The target is the HipA N-terminal subdomain 1 domain-containing protein.

Target sequence: MSRKGKVFNQGVLAGLLEESEEGYIFQYDSDYLARSGSRPICLTMPKQKEPYVSEHLFPFFHGLLAEGVTKDLQCRDLKIDENDHFGRLLKTANFDIIGSVTVEEGLSL

Starting nanobody (numbered sequentially, not by an antibody scheme): QLQLVESGGGLVQAGGSMRLSCAASRNISDTPAGWHRQAPGKQRELVAKIVASYTYYADSVKGRFTISRDNTKNTVYLQMNSLKVEDTAVYYCAAYEIHTDEDYWGQGTQVTVSS

This is the structural model for those sequences.
């Protein structure tokens, strides 16, 4: 089963980030693309219908992860492999932070 | 709610071909969708997945099965070639709806490959 993250921008559902066997897929939500005035989640991922596909976790999402002592505490407390960057994202990026983009773990089969 | 209905299953001889169809009750062109199967006494396993133009296949079916989608008919297909007895299973269509955060499943269609 693949892991999924629902991606929100300023509280509005913006898209789906999915782990694949060959990397990662990010697809903007079609309602979000149609929403007047909606912004891309970041400069490197402009709005488009086609999914973004990458062998590695997209740099923008990787940049949402905590570093240093906070990383160590999160991984210890939540029993997360610190090298499982996507797992860390799903467990730790659903809080309001300085940036506007959050990720909520989606249900999976 | 999203409804999925599988069709096209049945009995086929080893080496043969068969195409499964999964009709959706609404447009799923921007929805991750796929085929799973469950053989007797085994756990359900992912067979193939499609997300827009991206496709994935389990190693056991790679090169023999092809997933495709016709967005004008809201239908996902699984073309199965060079069928083996080991492919005998109930095949399920599934799709993930992000707005309800739910996986939707069809009722399944039996595929039986005879030697």
């Amino acid at each position: 089963m693949s892991r999924k993250g629902k991606v929100f921008n300023q509280g509005v559902l913006a898209g789906l980030l999915e782990e694949s066997e060959e990397g990662y897929i990010f697809q903007y939500d079609s309602d979000y693309l149609a929403r007047s005035g909606s912004r891309p989640i970041c400069l490197t991922m402009p709005k488009q219908k086609e999914p973004y596909v990458s062998e590695h976790l997209f740099p923008f999402f990787h940049g949402l992860l905590a570093e240093g002592v906070t990383k160590d505490l999160q991984c210890r407390d939540l029993k997360i492999d610190e090298n499982d960057h996507f797992g860390r994202l799903l467990k730790t990026a659903n809080f309001d932070i300085i940036g506007s983009v959050t990720v909520e773990e989606g249900l999976s089969l | 709610q999203l409804q999925l209905v599988e069709s096209g299953g049945g009995l086929v001889q080893a080496g043969g071909s068969m195409r499964l169809s999964c009709a959706a009750s609404r447009n799923i062109s921007d929805t991750p969708a796929g085929w799973h199967r469950q053989a007797p006494g085994k756990q359900r396993e992912l067979v193939a997945k499609i997300v827009a133009s991206y496709t994935y296949y389990a190693d056991s079916v790679k090169g023999r099965f092809t997933i495709s989608r016709d967005n004008t008919k809201n239908t996902v297909y699984l073309q199965m070639n060079s069928l083996k007895v080991e492919d005998t299973a109930v095949y399920y269509c599934a799709a993930y709806e992000i707005h309800t955060d739910e996986d939707y499943w069809g009722q399944g269609t039996q595929v039986t490959v005879s030697s």

Every structure here, and every gain, loss or tie, is a computed estimate rather than a measurement.

Y56F, in the binder's CDR2, scores far below the starting sequence. Tyr56 lies against the target's Glu21, and with Phe there the complex can no longer be modelled reliably. The only chemical difference is the hydroxyl, which suggests that a wholly nonpolar side chain is a poor neighbor for this acidic loop.

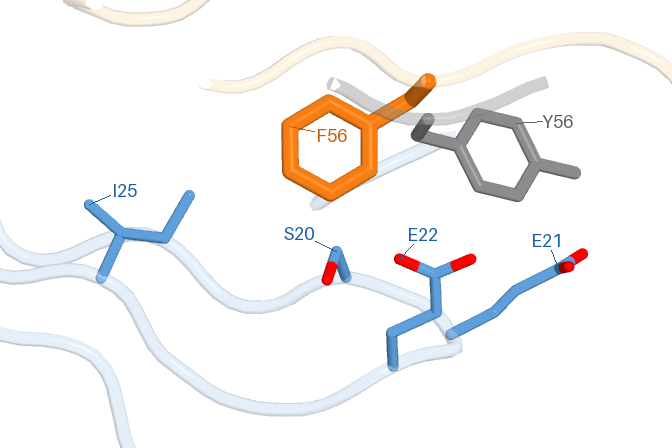
Y56F beside target Glu21 and Glu22, with the old side chain in gray, the new one in orange and target residues in blue. Each close-up shows one of several predicted models, with close polar atoms joined by dashes; the description keeps to bonds found in a majority of the models.

The double mutation D30L/Y54H also lands far below the parent sequence. Asp30 in CDR1 hydrogen bonds to target Ser30, while Tyr54 in CDR2 covers the target's strand residues Ile25 and Val53. The variant has no dependable bound structure. Leu cannot make that side-chain hydrogen bond and His offers less hydrophobic surface, so either could be responsible.

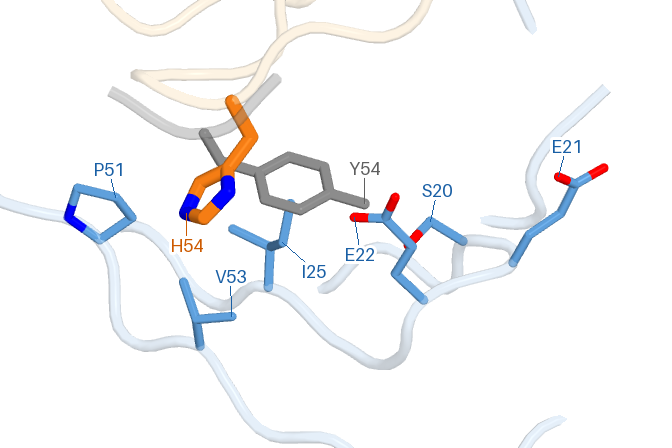
The Y54H mutation, with target Ile25, Pro51 and Val53 among the surrounding residues.

I98L, in CDR3, is predicted to bind more tightly and becomes the new parent sequence. Ile98 touches target Lys6, Leu13 and Leu16. Leu keeps these and also reaches Gly15 and Asp29, while the binder's His99 settles against that same Asp29 and its Pro32 leaves target Leu16. Moving the branch one carbon farther from the backbone probably fits this largely hydrophobic patch better.

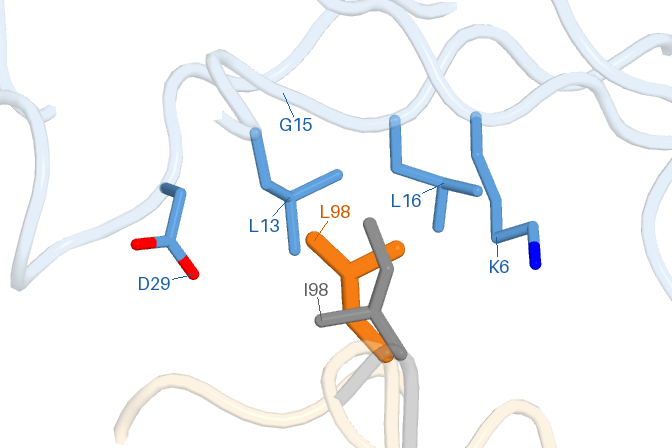
I98L among target Lys6, Leu13, Gly15, Leu16 and Asp29.

Adding D103Y, also in CDR3, gives a variant that scores above the parent sequence, and it is carried forward. Asp103 rests only against target Leu109. Tyr spreads across the target's Lys4, Leu107 and Leu109 and hydrogen bonds to Lys4. That looks like a good chemical match, with a ring for the leucines and a polar tip for the lysine's amino group.

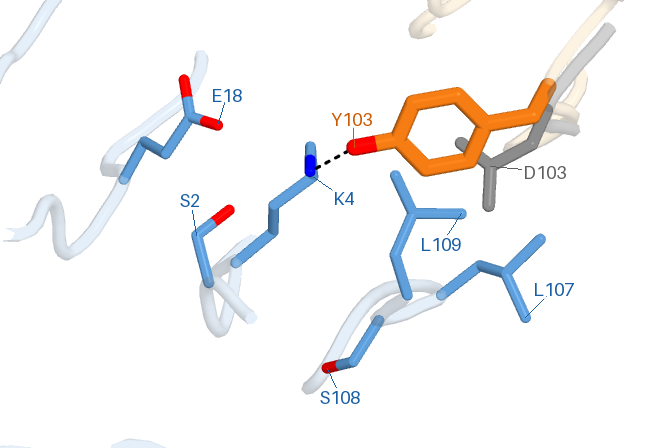
D103Y with target Lys4, Leu107 and Leu109.

With L98I, predicted binding is weaker. Returning to Ile gives up the contacts with target Gly15 and Asp29. Elsewhere, the binder's Ser53 loses its hydrogen bonds to target Glu50, and its Asp30 bonds to target Ser30 but sits near the like-charged Asp29. The preference for Leu therefore holds with either Asp or Tyr at position 103.

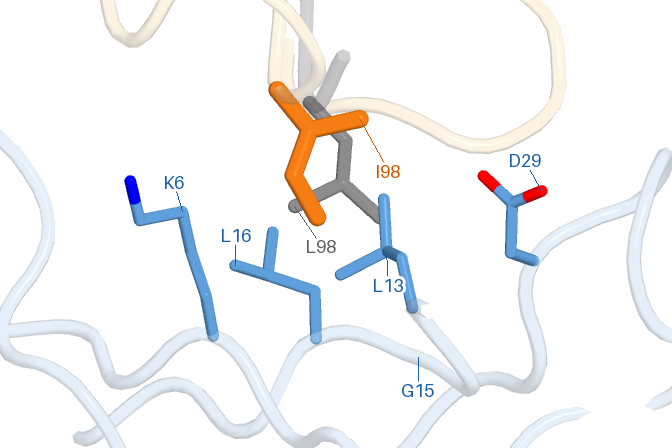
L98I and the target patch of Lys6, Leu13, Gly15, Leu16 and Asp29.

Y54N scores far below the parent sequence. The tyrosine spans target Ile25 and Val53, whereas Asn reaches only Ile25. Nearby, the binder's Val51 shifts from target Pro51 to Ile25, and its Ser53 loses a backbone hydrogen bond to target Glu50. A short, polar amide is presumably a poor cover for two aliphatic side chains.

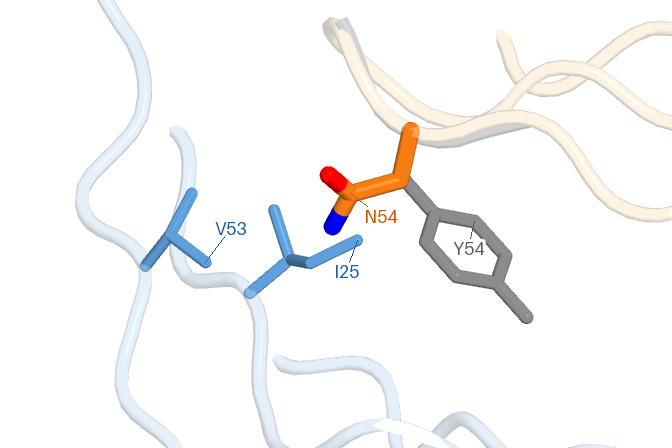
Y54N against target Ile25 and Val53, with the previous binder superimposed on the new pose.

Y96N/Y103A is predicted to bind much more weakly. In the parent sequence, these CDR3 tyrosines share target Lys4, with Tyr96 also touching Leu16 and Tyr103 touching Leu107 and Leu109. Without them, no convincing binding mode emerges. Losing so much aromatic surface is the likely cause, though this variant cannot divide the cost between the two positions.

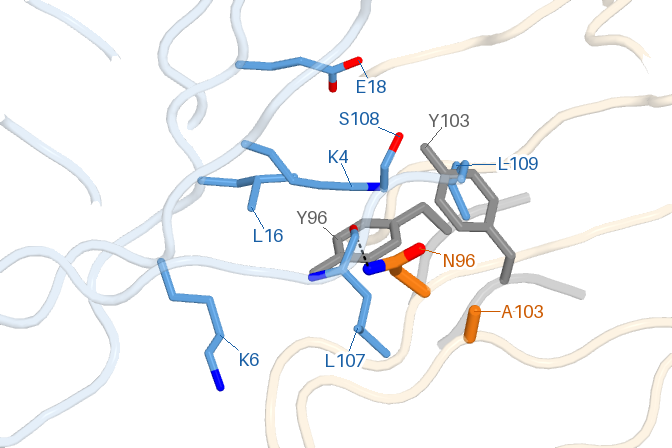
Y96N/Y103A near target Lys4, Leu16, Leu107 and Leu109.

The L98I/Y103W variant falls far below the parent sequence. Ile98 again lacks the contacts with target Gly15 and Asp29. Trp103 stays on target Leu107 and Leu109 and hydrogen bonds to the Leu107 backbone, but lets go of Lys4 entirely. Since L98I alone costs less, Trp appears to add a penalty of its own.

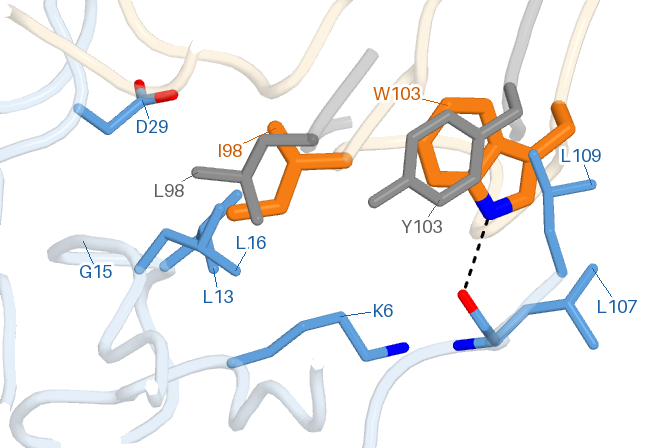
L98I/Y103W with target Lys6, Leu13, Leu16, Leu107 and Leu109.

Y103F on its own scores far below the parent sequence. Phe lies along the target's Leu107, Ser108 and Leu109, but both the hydrogen bond and the packing with Lys4 disappear. CDR2 also loses contacts with target Glu50 and Pro51. This mutation isolates the hydroxyl, and it implies that a ring is useful here only when it also engages Lys4.

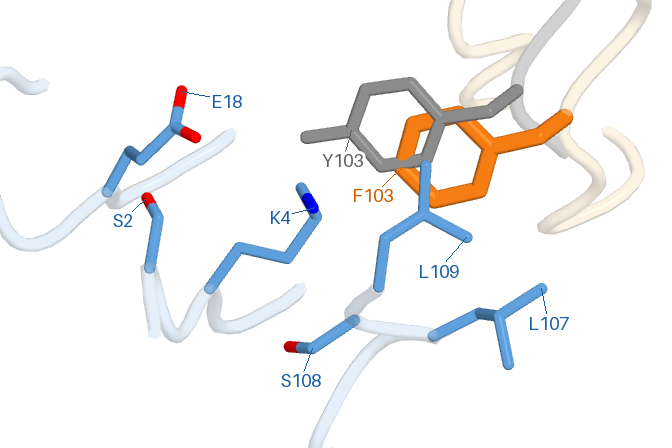
Y103F beside target Lys4, Leu107, Ser108 and Leu109.

For D30Y/D101E, the prediction is much weaker binding. In the parent sequence, Asp30 touches target Ser30 and pairs with the target's Lys49. Asp101 in CDR3 forms a salt bridge with target Lys6 and a hydrogen bond to the Leu107 backbone. The variant cannot be placed on the target with any certainty. Tyr removes a charge, and the longer Glu may disturb a precise geometry, but their effects cannot be separated.

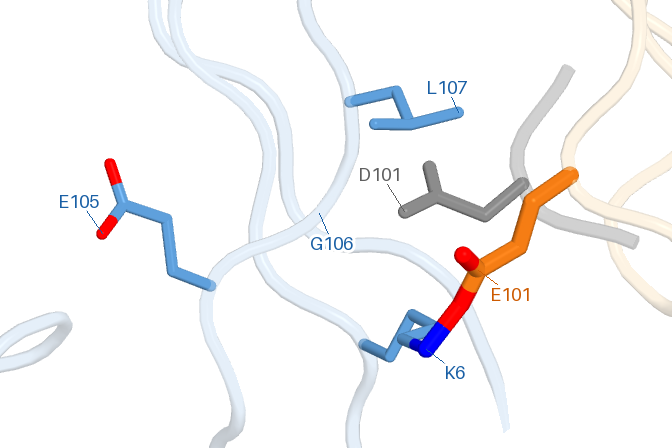
The D101E mutation next to target Lys6, Gly106 and Leu107.

A52F, in CDR2, scores below the parent sequence. Ala52 sits against target Pro51, and Phe extends that contact to Glu50. However, the binder's Val51 moves off Pro51, and its Ser53 loses the backbone hydrogen bond to Glu50. The bulky ring may gain contact at its neighbors' expense, although the same shifts appear in variants mutated elsewhere.

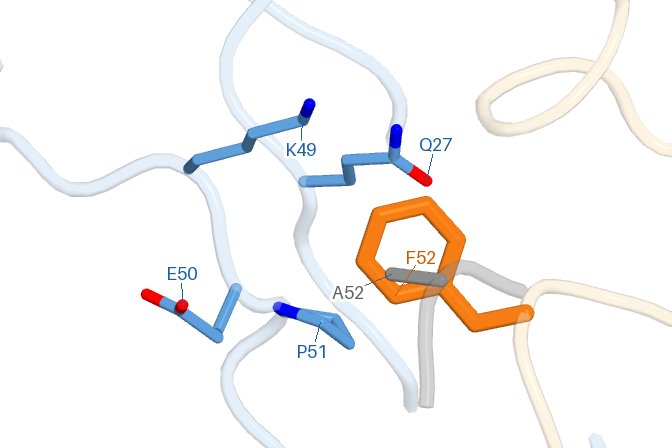
A52F facing target Gln27, Lys49, Glu50 and Pro51.

A52G/Y103D comes out about level with the parent sequence and is not kept. Gly52 only grazes target Gln27, Glu50 and Pro51. Asp103 gives up the tyrosine's packing but now forms a salt bridge with target Lys4, which may be why Asp is tolerated better than Phe. Since Tyr beats Asp as a single mutation, Gly52 could also be offsetting a loss.

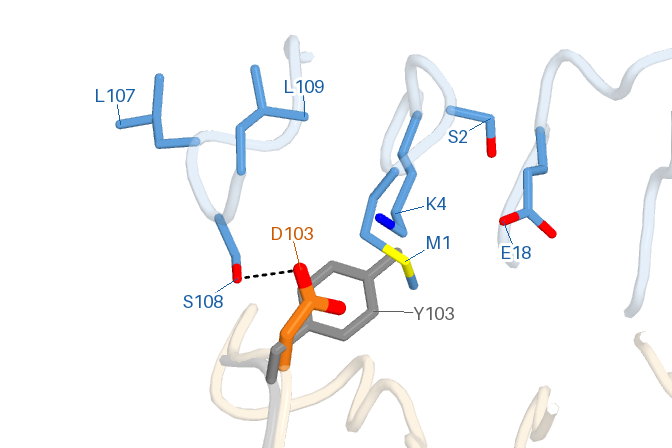
The Y103D mutation with target Lys4, Glu18, Leu107 and Leu109.

A52G/Y57H is predicted to bind more tightly, and both mutations join Leu98 and Tyr103 in the parent sequence. Gly52 again trades alanine's contact with target Pro51 for a glancing one, and neither Tyr nor His at CDR2 position 57 touches the target consistently. The binder's Asp30 gains a hydrogen bond to target Ser30, but the contacts do not really explain the improvement. Glycine might let the loop relax, though neither mutation is tested alone.

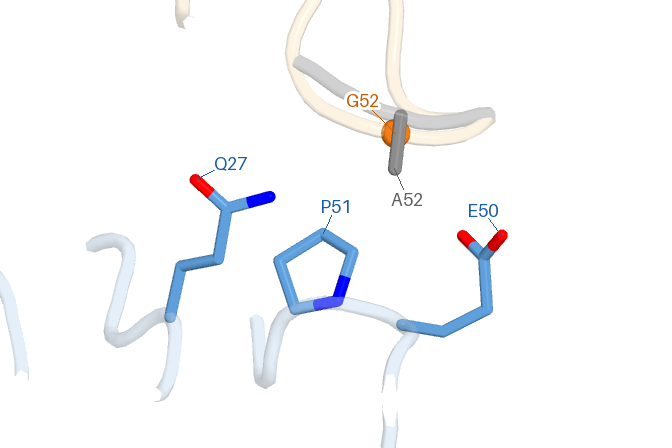
The A52G mutation opposite target Gln27, Glu50 and Pro51.

L98D drops far below this new parent sequence. Leu98 nestles among target Lys6, Leu13, Gly15, Leu16 and Asp29, and the Asp variant yields no trustworthy complex. Burying a carboxylate between leucines and close to another aspartate probably costs more than Lys6 could repay.

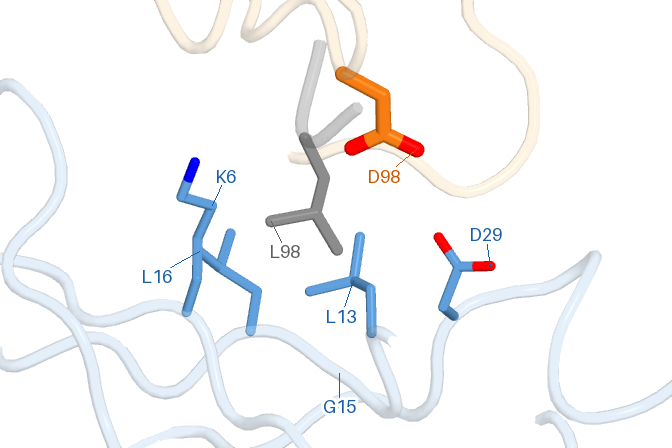
L98D surrounded by target Lys6, Leu13, Gly15, Leu16 and Asp29.

Y96T is likewise expected to bind much more weakly. Tyr96 lies across target Lys4 and Leu16, and with Thr the binder's placement becomes uncertain. Threonine is probably too short to bridge those strand residues. Here Tyr103 is intact, so Tyr96 evidently matters independently of it.

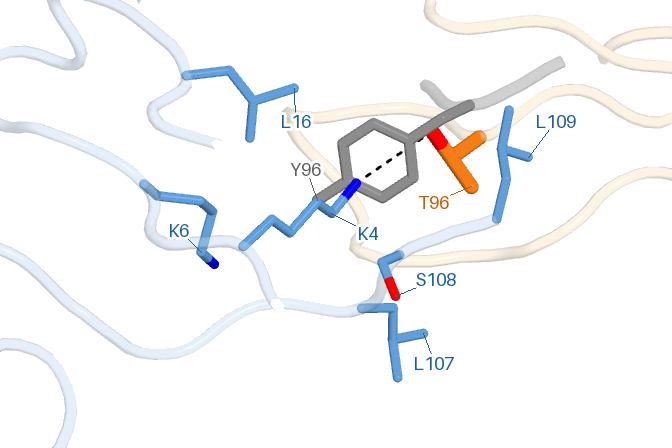
Y96T near target Lys4, Lys6 and Leu16.

D30I/S53I scores below the parent sequence. Asp30 and Ser53 hydrogen bond to target Ser30 and Glu50, respectively, whereas the isoleucines lean on target Gln27 and Val53. The binder's Lys49 also loses its salt bridge to target Glu18, and its Tyr54 loses a hydrogen bond to target Glu22. The new packing seems not to cover the lost polar interactions, although neither mutation can be blamed individually.

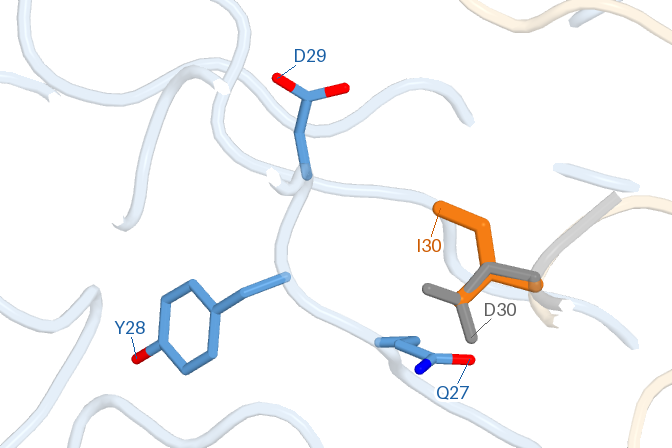
D30I by target Gln27, Tyr28 and Asp29, with the previous binder overlaid on the new pose.

Y56D leaves predicted binding essentially unchanged, so the parent sequence keeps Tyr. The ring rests on target Glu21 and Glu22. Asp stays against Glu21 and hydrogen bonds to its backbone, but brings a negative charge close to Glu22, and these effects may cancel. Taken with Y56F in the starting sequence, this suggests that polarity matters more here than an aromatic ring.

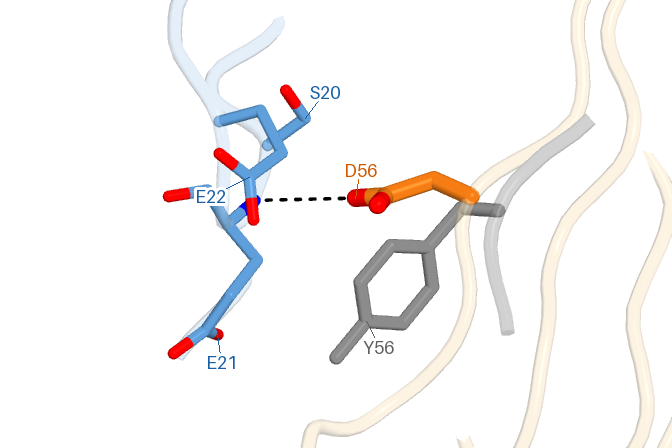
Y56D alongside target Ser20, Glu21 and Glu22.

The best design overall is A52G/Y57H/I98L/D103Y, which scores far above the starting nanobody and has a confidently modelled interface.

Final sequence: QLQLVESGGGLVQAGGSMRLSCAASRNISDTPAGWHRQAPGKQRELVAKIVGSYTYHADSVKGRFTISRDNTKNTVYLQMNSLKVEDTAVYYCAAYELHTDEYYWGQGTQVTVSS

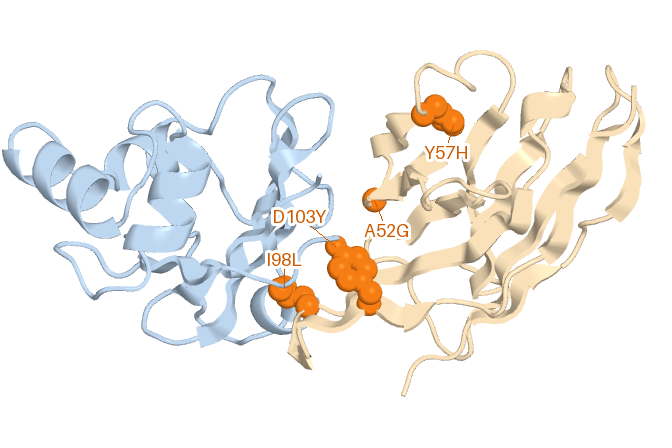
The final complex, with the target in pale blue, the binder in pale orange and the A52G/Y57H/I98L/D103Y side chains as orange spheres.

For this target, the predictions favor a CDR3 that combines hydrophobic packing with polar partners for the lysines. That means Tyr96 across target Lys4 and Leu16, and Leu98, in preference to Ile and especially Asp, on the patch around Leu13. Position 103 does best with Tyr, which covers target Leu107 and Leu109 while hydrogen bonding to Lys4. The best design also keeps Asp101 paired with target Lys6 and His99 bonded to target Asp29, although neither is tested alone.

In CDR2, the predictions favor the large ring of Tyr54 over target Ile25 and Val53, a small residue at position 52, and a side chain capable of hydrogen bonding, Tyr or Asp, at position 56. On weaker evidence, they also favor keeping the binder's Asp30, Lys49 and Ser53 as polar partners for target Ser30, Glu18 and Glu50. The changes to avoid are shrinking Tyr54 or Tyr96, putting Phe at 56 or 103, adding bulk at 52, and placing a negative charge at 98.